# Nanobody mutations against a Lactococcus lysozyme

The target is a lysozyme from Lactococcus, possibly a single domain of it: MKVGTKGLNLIKEYEGCRLTAYDIGDGMITIGWGHAESKSSTSLVAGVTTWSQAKADAQLVSDLVSYENAVSGFFTRSFNQSQFDALVSFAYNLGGGVFDKYGWSRTASDSWICSQMILYV

The starting binder is a nanobody, numbered sequentially along its chain: QVQLQESGGGSVQAGGSLKLSCAASGRTFRIIQMGWFRQAPGQDREFVATIFSVGIALYADSVKGRFTISRDNAKNTGYLQMNSLKPEDTAVYYCAALRLDKGRGLDRKTYWGQGTQVTVSS

Predicted starting complex, target first:
Amino acid sequence: MKVGTKGLNLIKEYEGCRLTAYDIGDGMITIGWGHAESKSSTSLVAGVTTWSQAKADAQLVSDLVSYENAVSGFFTRSFNQSQFDALVSFAYNLGGGVFDKYGWSRTASDSWICSQMILYV
Amino acid sequence: QVQLQESGGGSVQAGGSLKLSCAASGRTFRIIQMGWFRQAPGQDREFVATIFSVGIALYADSVKGRFTISRDNAKNTGYLQMNSLKPEDTAVYYCAALRLDKGRGLDRKTYWGQGTQVTVSS
């Protein structure tokens, strides 16, 4: 299952887009829609590396594949598009391992999932 | 930081309608998600509905088709339209809002209102 337009826009709202690489002191270099690479292994250079808007948009779609897979691979139940978009956005914000880290059920109910996304575990 | 004020609660007959409002004030930038929970006497608080800033709305099964959540991002206000009310909907309704700060290890912060009573008579 793939993130729809509303889910993509939700993730974009979390991150904002910067076309020049930057460093917020978290051990990563960030560019585009929140794309981050470890300082220890990246060729990105804060203040120097620039992307076009088209590159930033393409990178976000590419980056989302692993988070889409994290949601689809963890849960053994199905979701509608709105639920999937919300879950991928949640995983993008908190990391692809979030469901395992906080001990979620692979068959968690709609109400439980919705509660967890707003209450913060 | 963020203060939430619910309004629009009250008493109605079964089959009636109410519209709840939740006005956010203070540091309201990046309220990415708003929601409603409810708690009846002697019961645990339960999820009712949530809406994201982009308009994605999700509902508890018990209210689907009867309740509609919405938000006005410019006013930082969420709404819950409650139709076809049943006595089982009687509870204190709490608004919640999730605010995000920037960064990849974000501290998510959830804020709560004081609650508004909804009473549905048979």

Every structure and binding outcome here is a computed prediction, and none comes from measurement.

## F52→Y and L106→R

Problem: What happens to predicted binding when the starting binder carries F52→Y and L106→R?

Solution: It improves, and this mutant becomes the running best. In CDR2, Y52 rests against target L10 and A86 just as phenylalanine does. In CDR3, L106 has no lasting contact, whereas arginine forms a salt bridge with target D26. That charge pairing may explain the gain, though neither mutation is tested alone.

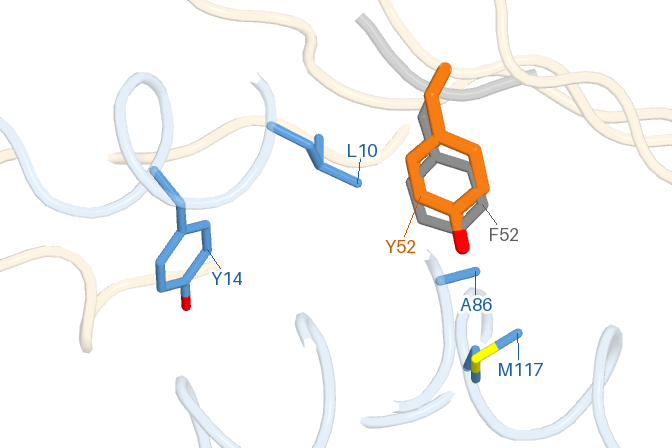
F52→Y beside target L10, Y14, A86 and M117, with the old side chain gray, the new one orange and target residues blue. In every panel, a dashed line is a polar contact in that particular model; the discussion ignores those that don't recur across predictions.

## F29→S, L98→Q and R108→L

Problem: Do F29→S, L98→Q and R108→L together improve complementarity with the target?

Solution: Yes, predicted binding improves, and all three carry forward. In CDR3, L98 only grazes target M117 and I118, while glutamine hydrogen-bonds to their backbones and lies against I118. Nearby, R108 gives up hydrogen bonds to target N93 and the M117 backbone, and leucine settles against target Y14. Position 29 in CDR1 makes no lasting contact either way.

The new contacts plausibly outweigh the losses, which include binder R106's salt bridge and R30's hydrogen bond to the target Y14 backbone. No single mutation can take the credit.

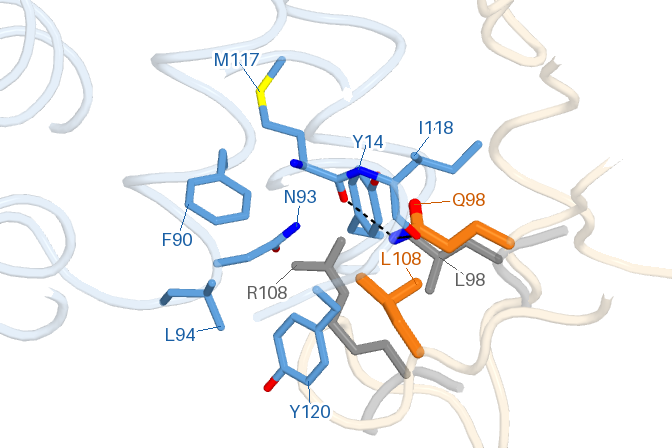
R108→L and L98→Q among target Y14, N93, M117 and I118.

## Q33→E and I56→D

Problem: With Q33→E and I56→D, would the binder be expected to hold the target more firmly?

Solution: No, far less firmly, and the mutant is discarded. In the running best, Q33 in CDR1 touches target I118, and I56 in CDR2 lies against target K6 and S82. The mutant has no reliably modelled binding position, so its contacts are unknown. Burying either new negative charge could be costly.

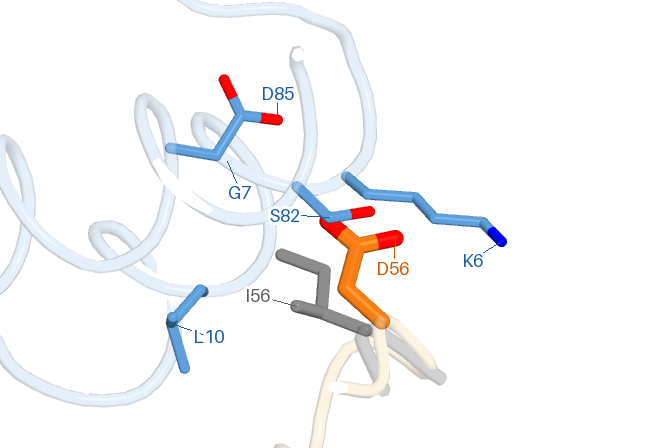
I56→D near target K6, S82 and D85, with the mutant laid onto the earlier design's pose.

## G35→A and L100→F

Problem: Suppose G35→A and L100→F are introduced. What happens to predicted binding?

Solution: Probably little, so neither is kept. Position 35 in CDR1 still only brushes target I118. In CDR3, F100 keeps leucine's contact with target Y14 and also reaches E13. Binder I32 gains contact with target L10, but Q98 loses its hydrogen bond to the I118 backbone, so the changes may cancel.

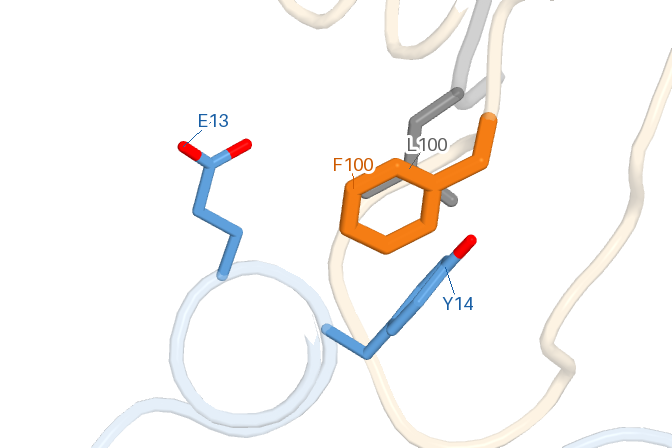
L100→F beside target E13 and Y14.

## I56→Y

Problem: If the running best acquires I56→Y, which way does predicted binding move?

Solution: Downward, so I56 stays. Tyrosine preserves the contacts with target K6 and S82 and adds D85, to which it hydrogen-bonds. These contacts do not explain the decline. Perhaps this spot between target helices suits a compact aliphatic side chain better than a large ring.

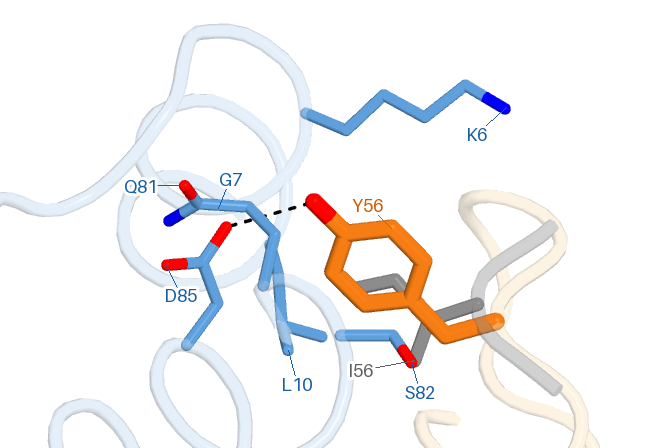
I56→Y near target K6, S82 and D85.

## Q33→P and Y52→F

Problem: Do Q33→P and Y52→F reduce the binder's predicted affinity?

Solution: No, it seems steady, and the running best is unchanged. Proline retains glutamine's contact with target I118, and F52 adds I118 to the ring's existing partners, L10 and A86. Small gains elsewhere, such as binder T50 meeting I118, come alongside Q98 losing its I118 contact and its hydrogen bond to the target M117 backbone. The hydroxyl of Y52 appears dispensable here.

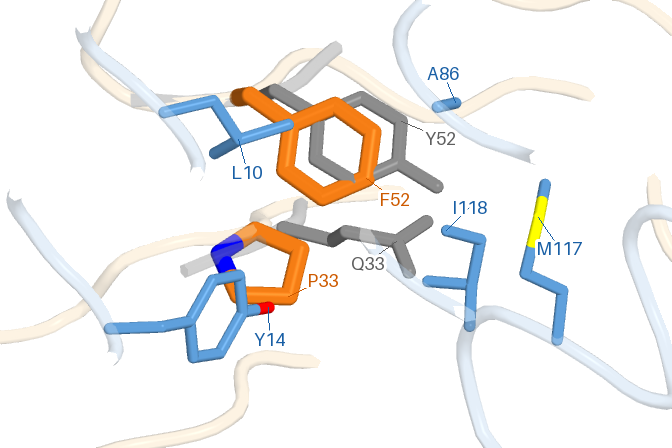
Y52→F and Q33→P around target L10, A86 and I118.

## R30→L, I56→F and G105→I

Problem: What happens to predicted binding when the binder carries R30→L, I56→F and G105→I?

Solution: It deteriorates, and all three are dropped. In CDR1, L30 rests on target Y14, which arginine only skims. F56 extends isoleucine's contacts to target D85 and A86. In CDR3, I105 loses glycine's faint touch on target Y14 and N93. Binder K102 gains hydrogen bonds to the target backbone, while Q98 lets go of I118. The cause is unresolved, though a ring at 56 again accompanies a decline.

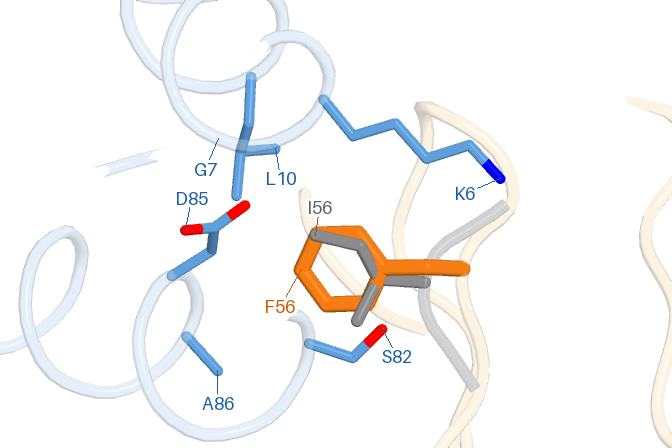
I56→F among target K6, S82, D85 and A86.

## Y52→F and R106→N

Problem: Do Y52→F and R106→N improve the fit to the target?

Solution: No, predicted binding is about the same, and neither is adopted. F52 meets target L10 and A86 as tyrosine does. R106 by now hydrogen-bonds to the backbone of target N93. Asparagine keeps that bond and also engages the N93 side chain, suggesting that a neutral polar residue can serve here.

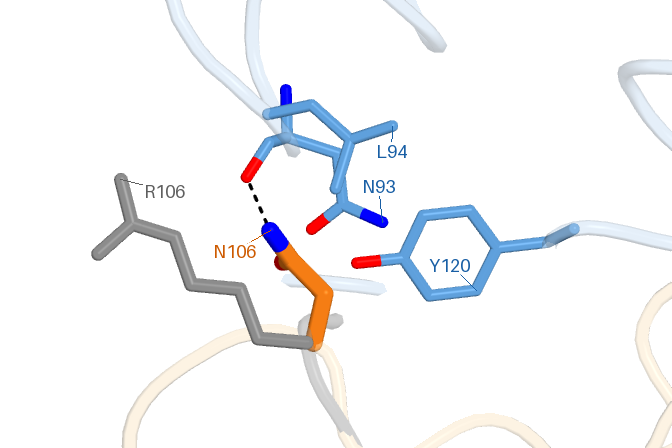
R106→N beside target N93, L94 and Y120.

## V54→H and A57→L

Problem: Would V54→H and A57→L, both in CDR2, give the binder a firmer predicted hold?

Solution: No, a looser one, so both are set aside. V54 nestles against target K6, N9 and L10. Histidine keeps N9 and hydrogen-bonds to target E13, but leaves K6 and L10. Position 57 hardly reaches target S82 in either form. An exposed hydrogen bond may be poor compensation for valine's nonpolar contacts.

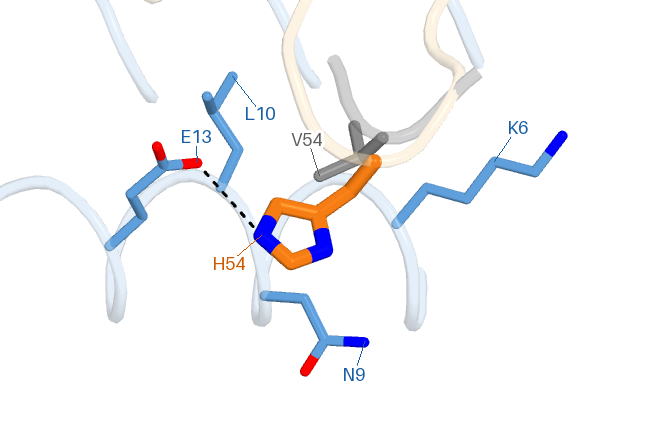
V54→H beside target K6, N9, L10 and E13.

## T110→V

Problem: Suppose T110→V is introduced in CDR3. How does predicted binding respond?

Solution: It likely improves, and this mutant becomes the running best. Threonine hydrogen-bonds to the backbone of target I118. Valine, similar in shape but without the hydroxyl, leans on target L119 instead. Binder Q98 also trades its side-chain contact with I118 for a hydrogen bond to target Y14. This mutation alone produces the gain, plausibly because a nonpolar group suits L119, which binder W112 also covers.

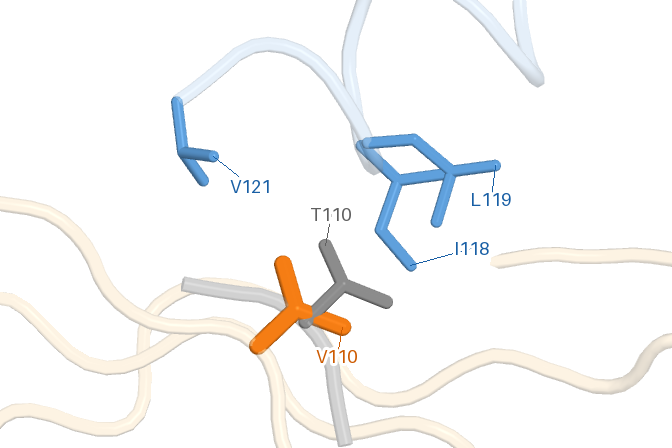
T110→V near target I118, L119 and V121.

## S53→R

Problem: If the running best acquires S53→R in CDR2, which way does predicted binding move?

Solution: Probably nowhere, so serine stays. Its hydrogen bond to target E13 becomes a salt bridge, and binder V54 also reaches E13. Meanwhile binder R104 loses its hold on target Y22. That loss, or the cost of immobilizing a long side chain, may offset the charge pairing.

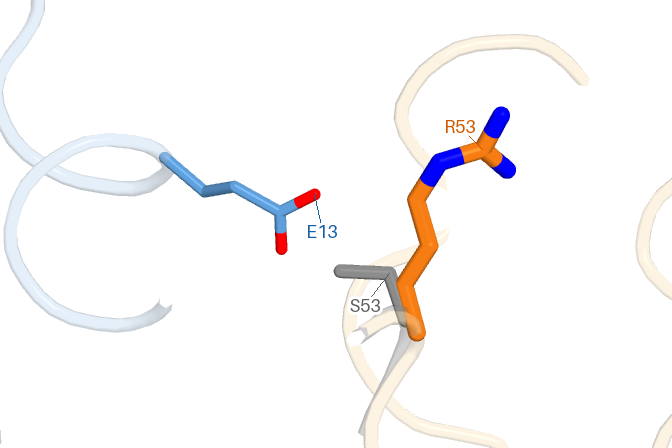
S53→R beside target E13.

## V54→A, G55→N and L58→K

Problem: Do V54→A, G55→N and L58→K in CDR2 reduce predicted affinity?

Solution: Yes, sharply, and none is kept. In the running best, V54 covers target K6, N9 and L10, G55 just brushes K6, and L58 sits against target S82, Q83 and C114. No dependable complex emerges for the mutant. Shrinking valine, restricting the loop at glycine or placing a charge in leucine's niche could each be responsible.

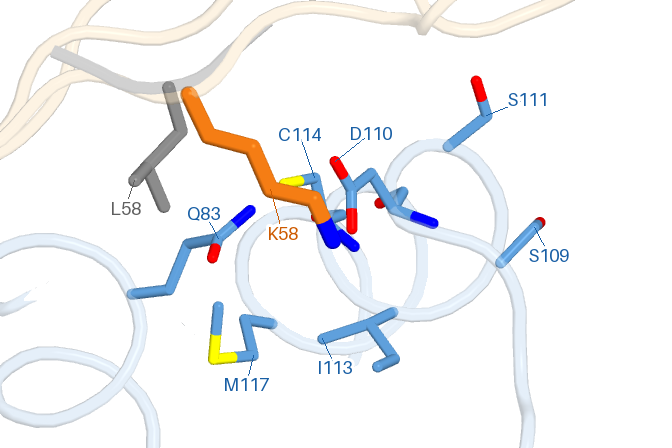
L58→K near target Q83, S111 and C114, with the mutant laid onto the earlier design's pose.

## I32→M, Q33→Y and S53→L

Problem: What happens to predicted binding with I32→M, Q33→Y and S53→L?

Solution: It deteriorates greatly, and the running best stands. Beforehand, I32 in CDR1 lies against target E13 and Y14, Q33 touches I118 and hydrogen-bonds to the M117 backbone, and S53 hydrogen-bonds to E13. The mutant's placement is too uncertain to assign contacts. Tyrosine may crowd the interface, and leucine cannot hydrogen-bond to E13 as serine does, but these effects cannot be separated.

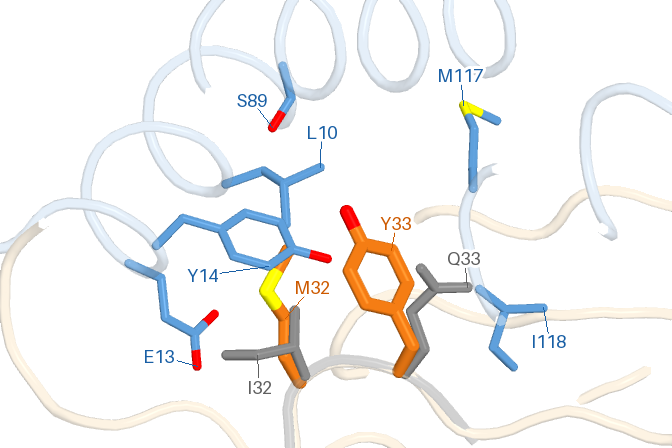
Q33→Y and I32→M near target E13, Y14, M117 and I118, with the mutant laid onto the earlier design's pose.

## T50→V and Y59→F

Problem: Do T50→V and Y59→F in CDR2 improve complementarity?

Solution: No, predicted binding stays level, and neither carries forward. Valine makes fuller contact with target I118 than threonine does, while position 59 remains marginal to target D110. Binder F47 gains I118 as F37 loses it, and Q33 shifts from target M117 and I118 to L119. Contacts seem to be redistributed without net benefit.

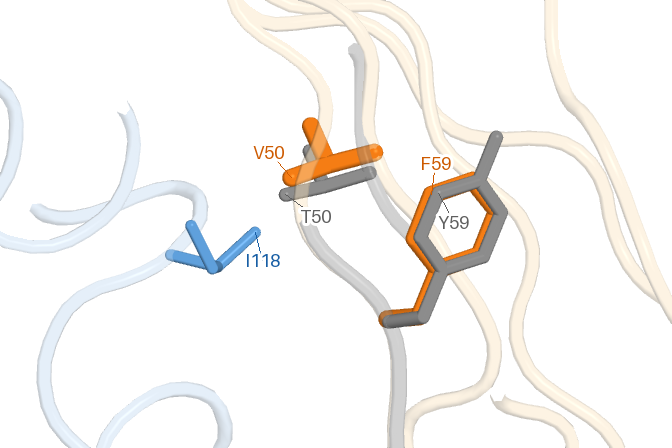
T50→V and Y59→F, with target I118.

## I56→N and L108→Y

Problem: With I56→N and L108→Y, would the binder be expected to grip more firmly?

Solution: No, less firmly, and both are rejected. N56 still meets target K6 and S82, but with a polar amide. Y108 retains leucine's contacts with target Y14 and V121 and adds a hydrogen bond to N93, while binder R104 loses its hydrogen bond to target Y22. Losing isoleucine's nonpolar surface would fit the other results at 56, although L108→Y may contribute.

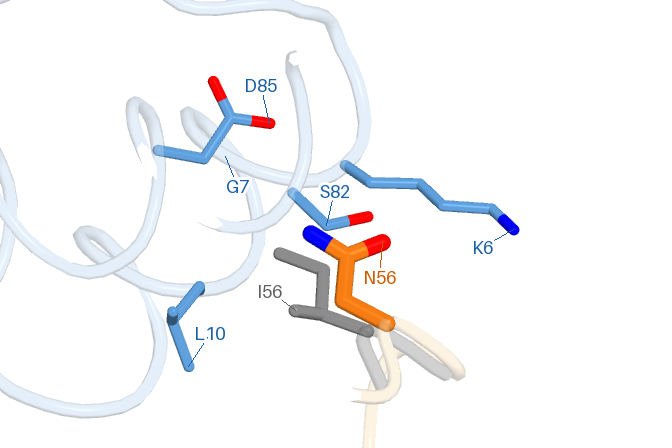
I56→N near target K6, L10 and S82.

## The resulting design

The best design overall is the T110→V mutant, which also carries F29→S, F52→Y, L98→Q, L106→R and R108→L. Its interface is confidently modelled, and it is predicted to bind far better than the start.

Its sequence is: QVQLQESGGGSVQAGGSLKLSCAASGRTSRIIQMGWFRQAPGQDREFVATIYSVGIALYADSVKGRFTISRDNAKNTGYLQMNSLKPEDTAVYYCAAQRLDKGRGRDLKVYWGQGTQVTVSS

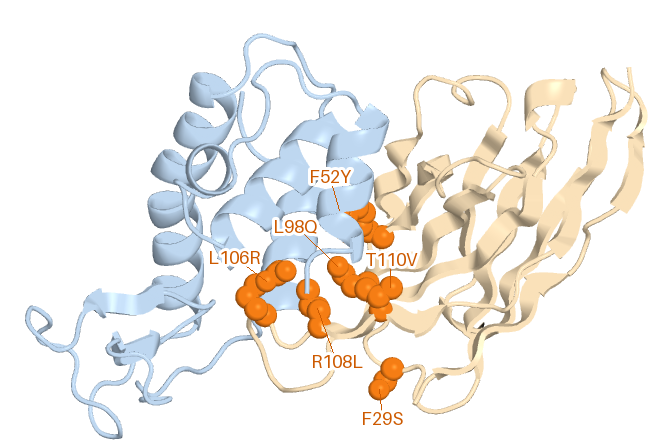
The whole final complex, with the target pale blue, the binder pale orange and side chains that differ from the start as orange spheres.

## What this target wants

The predictions favor nonpolar cover for the target's hydrophobic patches. Binder F37, V110 and W112 surround target L119, and F47 lies along S111, C114 and S115. Binder I32, L100 and L108 gather around target Y14. In CDR2, tyrosine or phenylalanine at 52 suits target L10 and A86, with aliphatic V54, I56 and L58 along the neighboring helices.

Polar side chains are favored where they have partners. Binder Q98 reaches target Y14 and the M117 and I118 backbones, serine or arginine at 53 meets E13, and arginine or asparagine at 106 sits beside N93.

The predictions argue against replacing I56 with aromatic, polar or acidic residues, though only tyrosine is tested alone. Combinations that disturb V54 or L58, or put glutamate or tyrosine at 33, also fare poorly. An added hydrogen bond or salt bridge does not by itself ensure better predicted binding.